# Reading a minibinder interface on a Komagataeibacter phosphotransferase

A glutamate stood out among the largely nonpolar helix residues of this site on a Komagataeibacter phosphotransferase, near a strand whose backbone was open for pairing. Nothing was assayed: all structures and effects on binding here were computed predictions.

Target sequence: MLSRADIEARMPHAGASCLLERVIAHDVQTIHCTTRAHLDPANPLRRNGRLDMVCGVEIGMQAAALHGGLHMQTGGPRIGYLTTLRHVSLAPGRLDQPQWGTLQVRATCEQADEQGMRYHFSVESEAGTVLVTGHGFVVLQPQEQQP

Starting minibinder, 66 residues: QKPPAYRLNIEFDDGEIVIAELFKISDDLPEIRVRKFDADGNEIEFASEDEEEGFENLPQHMKYEF

The predicted pose of the binder on its target:
């Protein structure tokens, strides 16, 4: 169980850019987070007062990155880039709706090695409506390219 | 035109693809280009400006610390 402050201490995202509010559970394969960041007017992905459903990909991948930092570290933090999303499914409508309640965010590490990771992620409403799912493929930067 | 500093391929269940590319013009603001393709590989327009803008926001946030 991790609070918002615990999450912010482990991520490069600060303030409104951190889209996760609480870690409910995590293990070597999975993480379950919650958030209401979709309702935050300061959410940096918001444009013209709206937060599009596809923005749930960022929320899902922040959970994946947090899981990786907690469970997949072998030599300190590493920068990773999401290069491919596959089997992406988006519910119709906007993400920034109060009816969704507290979002349930899950990520599962499907594969990891020294060069990258594959995660499945999902964002569900409090009531269990599936809003966003997909598989994210992450390429880790070599450590000599990081300051 | 320079190659992109970053490219994200998004493959949807219905076979559509969105390619988002970030071009680092300077130390200030990146330039982002998004393109949508149908299942046959033909470039198509986004259904709305709001849809296009949603994808334009993603590449700036696709860097993570693991």
């Amino acid at each position: 169980m991790l609070s918002r402050a615990d999450i912010e201490a482990r991520m490069p995202h600060a303030g409104a850019s951190c889209l996760l509010e609480r870690v409910i559970a995590h293990d070597v394969q999975t993480i379950h987070c919650t958030t209401r960041a979709h309702l935050d007017p300061a959410n940096p992905l918001r444009r013209n007062g709206r937060l599009d459903m596809v923005c749930g990909v960022e929320i899902g991948m922040q959970a994946a990155a947090l899981h990786g930092g907690l469970h997949m570290q072998t030599g300190g933090p590493r920068i990773g880039y999401l290069t491919t999303l596959r089997h992406v499914s988006l519910a119709p409508g906007r993400l920034d709706q109060p009816q969704w309640g507290t979002l349930q965010v899950r990520a599962t590490c499907e594969q990891a090695d020294e060069q990258g990771m594959r995660y499945h992620f999902s964002v569900e409403s409090e009531a269990g409506t599936v809003l966003v799912t997909g598989h994210g493929f992450v390429v880790l930067q070599p450590q000599e390219q990081q300051p | 035109q320079k190659p992109p500093a970053y490219r994200l391929n998004i493959e949807f269940d219905d076979g559509e693809i969105v390619i988002a590319e970030l071009f680092k013009i300077s130390d200030d603001l990146p330039e982002i280009r998004v393109r949508k393709f149908d299942a046959d590989g033909n470039e198509i327009e986004f259904a709305s400006e709001d849809e296009e803008e949603g994808f334009e926001n993603l590449p700036q946030h696709m860097k993570y610390e693991f």

The binder's first strand paired with target residues 83 to 88, its helix lay against target L45, N48 and V54, and its tail reached target E58, that glutamate, and target M117. Below, residues belong to the binder unless marked as the target's. Each design was made from the parent sequence, the best so far, and its swaps were carried forward only if predicted binding improved.

## The paired strand and the tail

E11->K/E65->D changed two glutamates: E11 had formed a salt bridge with target R86, and E65 had rested on target P12, P77 and I79. The variant was predicted to bind less strongly than the parent sequence. K11 kept the backbone pairing but lost the bridge, and D65 reached only target P12. Placing lysine beside arginine was the likelier cost.

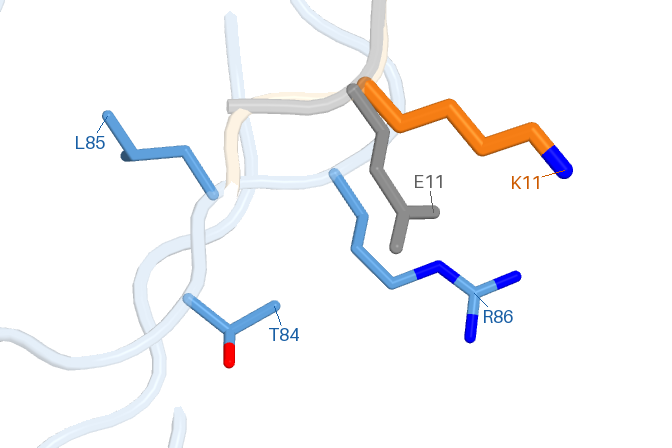
E11->K near target T84, L85 and R86, with the old side chain gray, the new one orange and target residues blue. These views use one predicted model apiece and draw its polar contacts as dashes; only those that persist from model to model count as bonds in the text.

In L8->I/E53->R/E65->Q, L8 had lain along target L82 to L85, E53 had hydrogen-bonded to target N48, and E65 had met target P12, P77 and I79. The swaps appeared to have no effect on modelled binding. I8 retained target L82 and L85, Q65 retained the prolines, and R53 only grazed target R47. The lost hydrogen bond seemed dispensable.

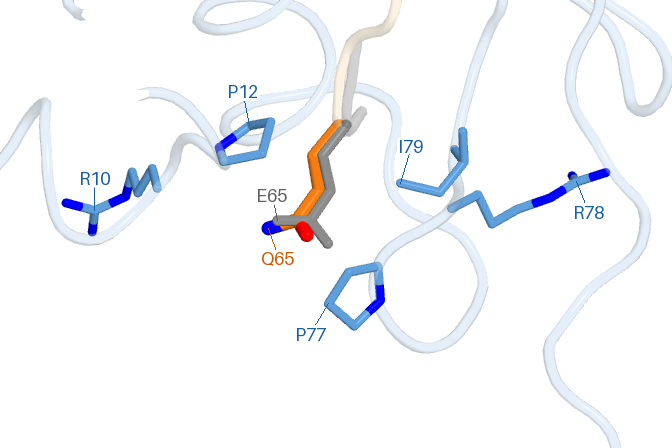
E65->Q beside target P12, P77 and I79.

D50->R/Y64->I/F66->V replaced a salt-bridge partner of target R50 and both tail aromatics. Y64 had hydrogen-bonded to target E58, while F66 had nestled among target A65, G80, M117, V138 and L140. The predicted binding outlook was negative. The new arginine paired with target D52 but approached the like charge of target R50. I64 lost target E58, and V66 lost most of the pocket. Repulsion and poorer filling could both have contributed.

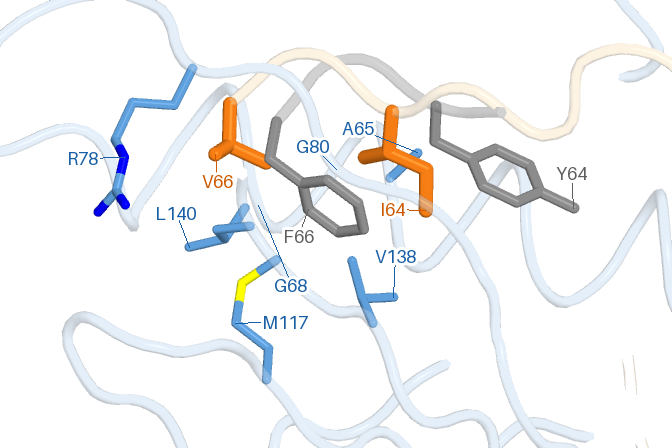
F66->V and Y64->I among target A65, M117, V138 and L140.

Before D13->S/D50->E/E65->L, D13 had leaned on target H87, D50 had bridged to target R50, and E65 had covered target P12, P77 and I79. This design was predicted to bind more strongly and became the parent sequence. S13 added a hydrogen bond to the backbone of target V88, E53 took over the bridge to target R50, and L65 lay on the prolines. The added bond or the nonpolar match may have helped, though no swap was isolated.

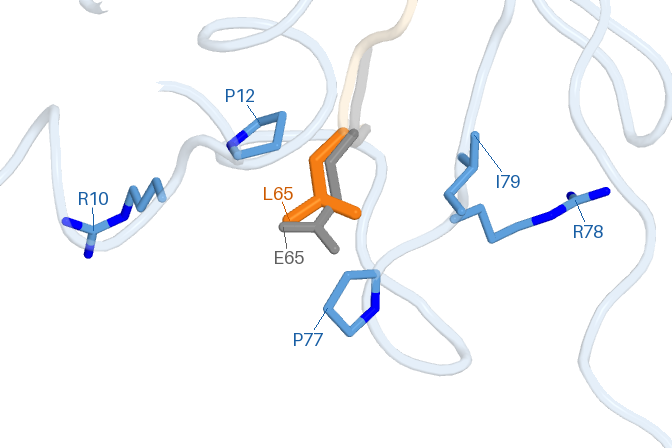
E65->L beside target P12, P77 and I79.

## The tail against the target helix

In N9->R/Y64->M/L65->D, N9 had paired with target T83 and L85, Y64 had contacted target E58, M61, Q62 and A65, and L65 had touched target P12 and P77. Computed binding appeared unaffected. R9 preserved the pairing, which used only backbone atoms. M64 kept target M61 and A65, and D65 kept target P12, suggesting that neither tyrosine nor leucine was essential here.

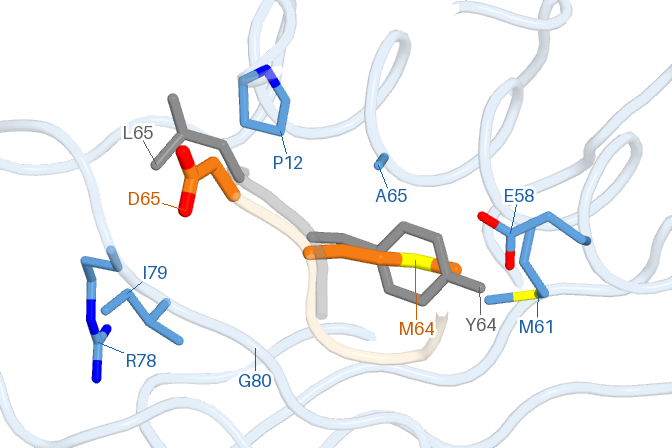
Y64->M and L65->D near target P12, E58, M61 and A65.

K63->Q/F66->L altered a lysine lying on target I79 and Y81 and the ring in the pocket around target M117. The predicted outlook was neutral. Q63 held target Y81, while L66 reached target A65, G68, M117 and L140. Leucine probably supplied enough nonpolar bulk to stand in for phenylalanine.

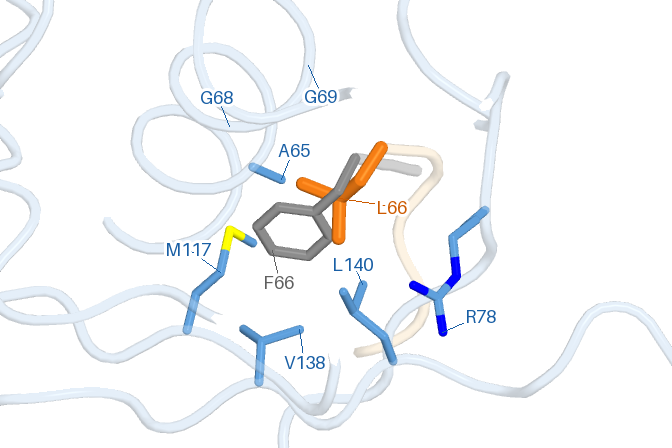
F66->L among target A65, G68, M117 and L140.

S26->G/N42->K/Y64->N changed two loop residues without lasting target contacts, plus the tyrosine bonded to target E58. The variant was expected to bind about as strongly as the parent sequence. G26 and K42 stayed clear of the target, and N64 merely brushed it. Elsewhere, E56 bridged to target R47 and H61 hydrogen-bonded to target H13, so a shifted pose may have compensated.

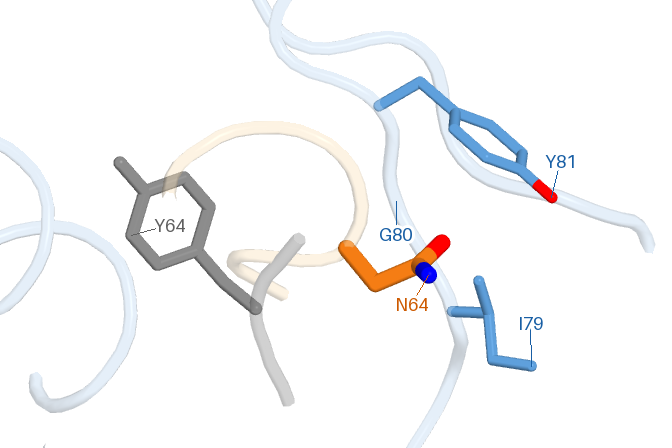
Y64->N near target I79, G80 and Y81, with the old binder laid onto the new pose.

In E50->I/F66->G, E50 had rested against target R50 and F66 had filled the pocket lined by target M117, V138 and L140. The swaps appeared to impair predicted binding severely. I50 still touched target R50, although the bridge from E53 disappeared. G66 kept only its backbone bond to target R78. Emptying the hydrophobic pocket, and loosening the tail with glycine, probably explained much of the loss.

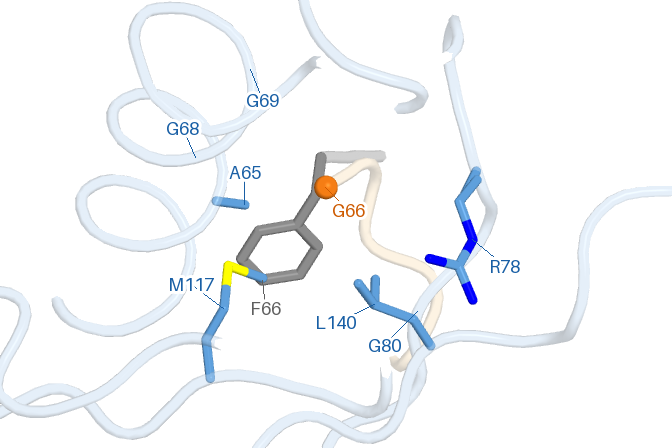
F66->G among target A65, M117 and L140.

## The binder helix and its neighbours

I10->L/N57->Y replaced an isoleucine touching target L85 and V88 and an asparagine hydrogen-bonded to target R47 and the backbone of target L45. The modelled binding outlook was negative. L10 lost target V88, while Y57 kept target R47 but lost target L45. Either position may have depended on side-chain shape, since even moving a methyl group alters packing.

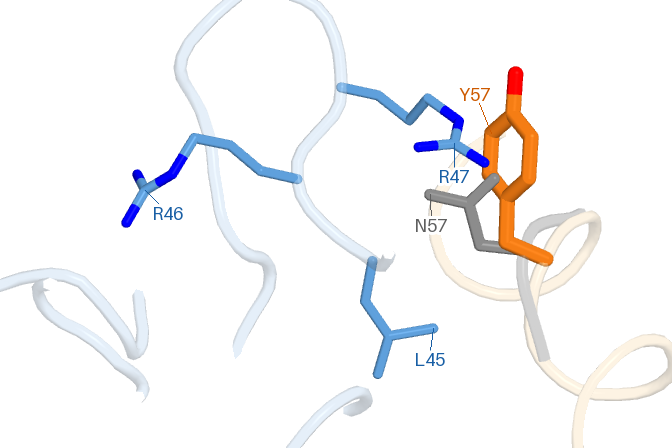
N57->Y beside target L45, R46 and R47.

Before S13->M/Q60->W/L65->M, S13 had bonded to target V88, Q60 had lacked a stable partner, and L65 had touched target P12 and P77. Predicted binding roughly matched that of the parent sequence. M13 met target H87, W60 met target L85, and M65 added target R78 and I79. Side-chain hydrogen bonds from positions 13 and 57 to the target backbone vanished, perhaps offsetting the extra packing.

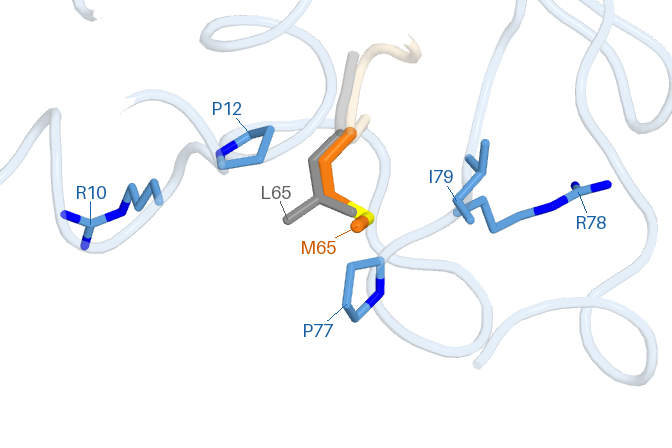
L65->M beside target P12, P77, R78 and I79.

In E45->P/N57->D/Y64->E, E45 had made no regular contact, N57 had held target L45 and R47, and Y64 had bonded to target E58. The swaps appeared to leave computed binding unchanged. D57 stayed on target L45 and bridged to target R47. E64 scarcely met the target, but M62 and L65 gained target M61, possibly covering for the missing ring.

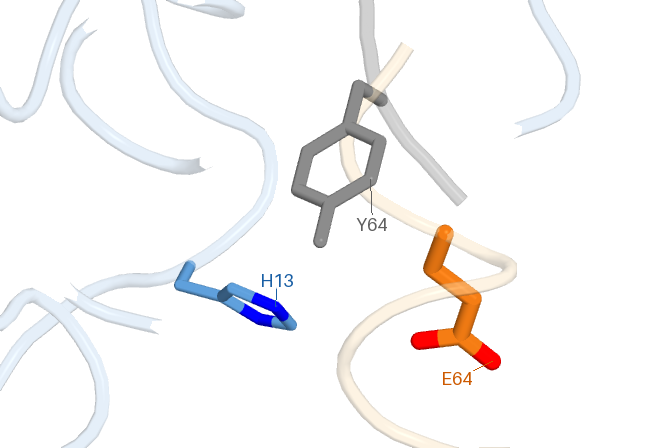
Y64->E near target H13, with the old binder superimposed on the new pose.

E53->Q/N57->E/Y64->Q changed the partners of target N48 and R50, target L45 and R47, and target E58, respectively. The predicted outlook was negative. Q53 lost its polar bonds, E57 bridged to target R47 but left target L45, and Q64 touched only target I79. Since other swaps at 53 and 64 had been tolerated, the longer side chain at 57, or the accumulated losses, seemed the likelier cause.

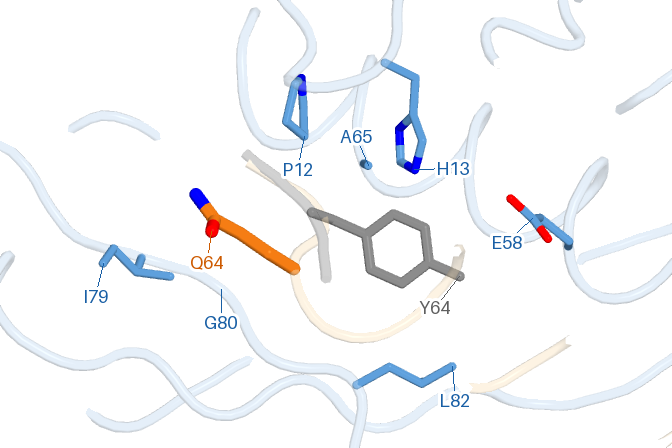
Y64->Q near target E58, A65 and I79.

## Side chains along the strand and tail

I10->F/F12->I/F66->V reshaped hydrophobic residues: I10 had sat on target L85 and V88, F12 on target V88 and L90, and F66 in the pocket around target M117. The variant was predicted to bind far less strongly than the parent sequence. It could not be placed reliably on the target, so contacts offered no explanation. Disturbing strand and tail together may have left too little anchorage.

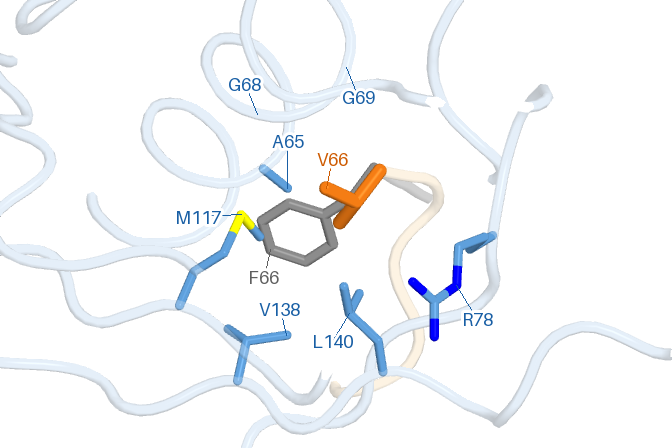
F66->V with target A65, M117, V138 and L140.

In N9->Q/E11->D/K63->Y, N9 and E11 had paired with the target strand, E11 also bridging to target R86, and K63 had lain on target I79 and Y81. Modelled binding appeared unaffected. The pairing survived, D11 kept the bridge, and Y63 touched target P12, H13 and Y81. Set beside the earlier lysine, this suggested that charge mattered more than length at position 11.

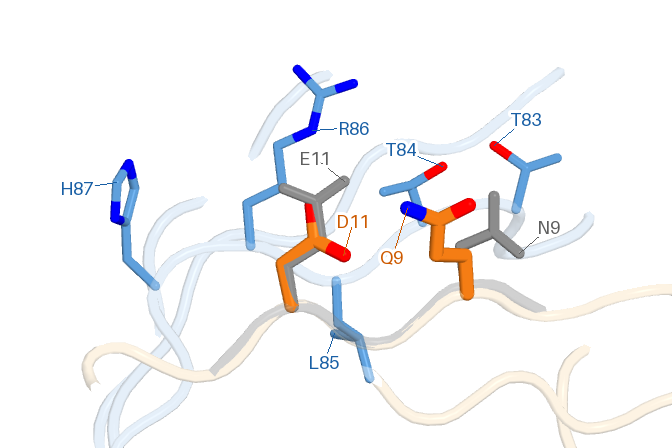
E11->D and N9->Q along target T83 to H87.

L22->K/K63->E changed a second-strand residue with no persistent target contact and the lysine on target I79 and Y81. The computed outlook was neutral. K22 remained uninvolved, and E63 kept the same neighbours despite its reversed charge, implying that this contact was mainly packing.

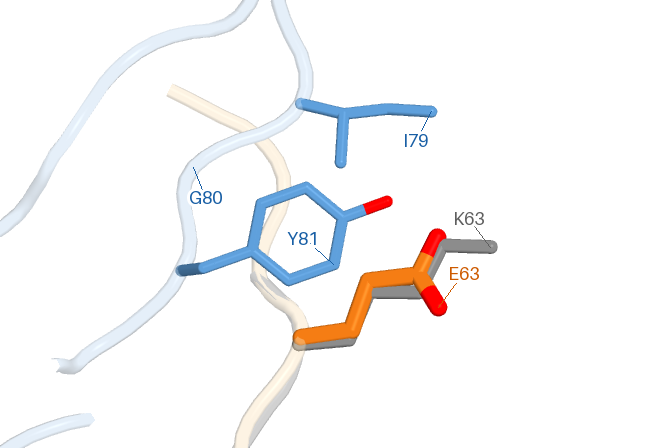
K63->E beside target I79, G80 and Y81.

## Where strand, helix and tail meet the target

Before N9->K/G54->T, N9 had paired with target T83 and L85, and G54 had only skimmed target D52 and V54. This design was predicted to bind far more strongly and became the parent sequence. K9 made the same backbone bonds, while T54 pressed against target D52 and hydrogen-bonded to it. F12 gained target V54, although contacts with target R50 were lost. Threonine, offering a hydroxyl to a carboxylate, seemed the likelier contributor, but neither swap was tried alone.

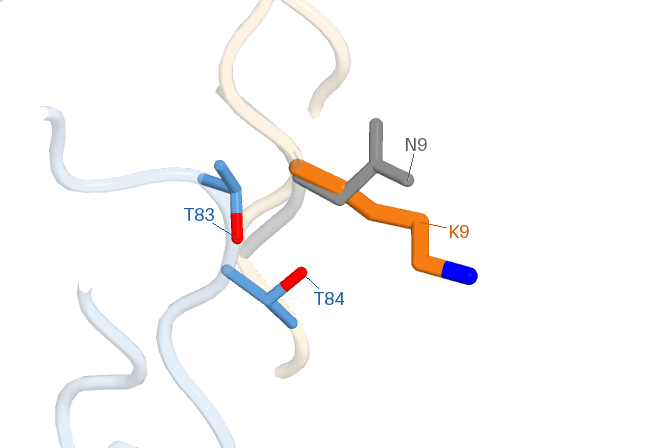
N9->K beside target T83 and T84.

In R7->N/L8->F/L58->V, R7 had grazed target L82 and T83, L8 had lain along target L82 to T84, and L58 had touched target L45. The swaps appeared to impair predicted binding greatly. N7 remained marginal, F8 traded target T84 for target L85, and V58 lost its contact. Y6 and F12 also lost packing, so the larger ring may have displaced the strand while valine fell short of the target.

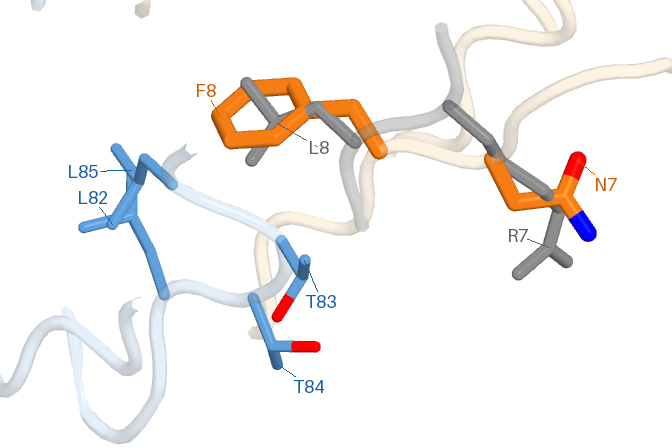
L8->F and R7->N along target L82 to L85.

M62->L/Y64->D replaced a methionine on target L82 and the tyrosine spanning target E58, M61, Q62, A65 and L82. The predicted outlook was neutral. D64 hardly reached the target, but L62 spread across target V57, E58, M61 and L82. A neighbour again seemed to cover some of the surface that tyrosine had vacated.

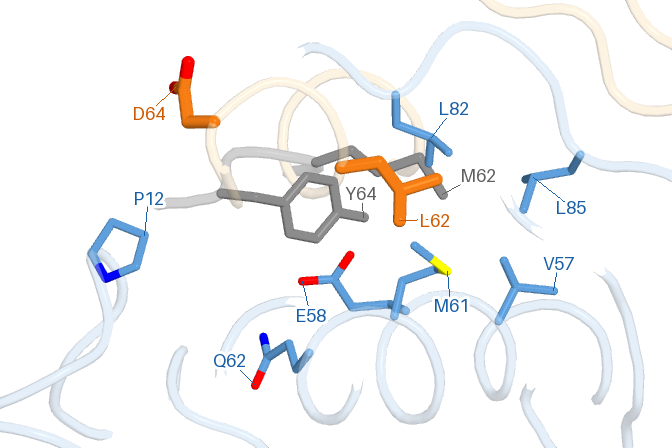
Y64->D and M62->L near target V57, E58, M61 and L82.

## The whole interface

The best design carried N9->K/D13->S/D50->E/G54->T/E65->L. It had a confidently modelled interface and was predicted to bind far more strongly than the start.

Final sequence: QKPPAYRLKIEFSDGEIVIAELFKISDDLPEIRVRKFDADGNEIEFASEEEEETFENLPQHMKYLF

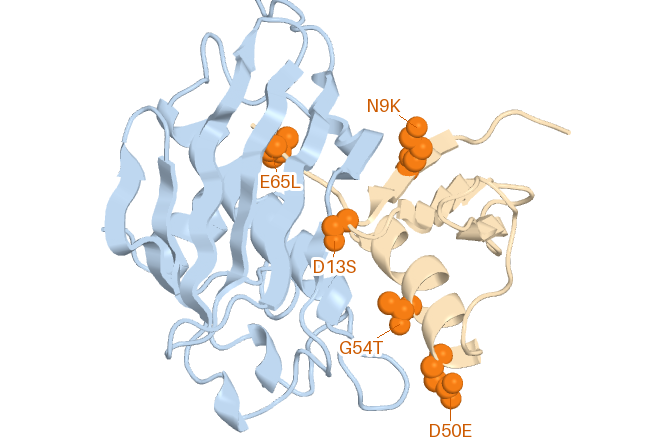
The final complex, with the target pale blue, the binder pale orange and side chains differing from the start as orange spheres.

Because swaps always came in groups, the preferences at each position remained inferences. The predictions favored a strand paired with target T83 to V88, carrying leucine or isoleucine at 8, I10 and F12 on the nonpolar surface, and an acid at 11 facing target R86. They also favored a large hydrophobic residue at 66, phenylalanine or leucine, against target A65, M117 and L140. Small hydroxyl side chains at 13 and 54, bonding to target V88 and D52, accompanied the gains, and asparagine or aspartate suited 57. Positions 9 and 63 to 65 accepted varied chemistry, despite the extensive contacts of Y64.

The predictions argued against valine or glycine at 66, lysine at 11, phenylalanine at 8, reshaping 10 and 12, lengthening 57 and shortening 58.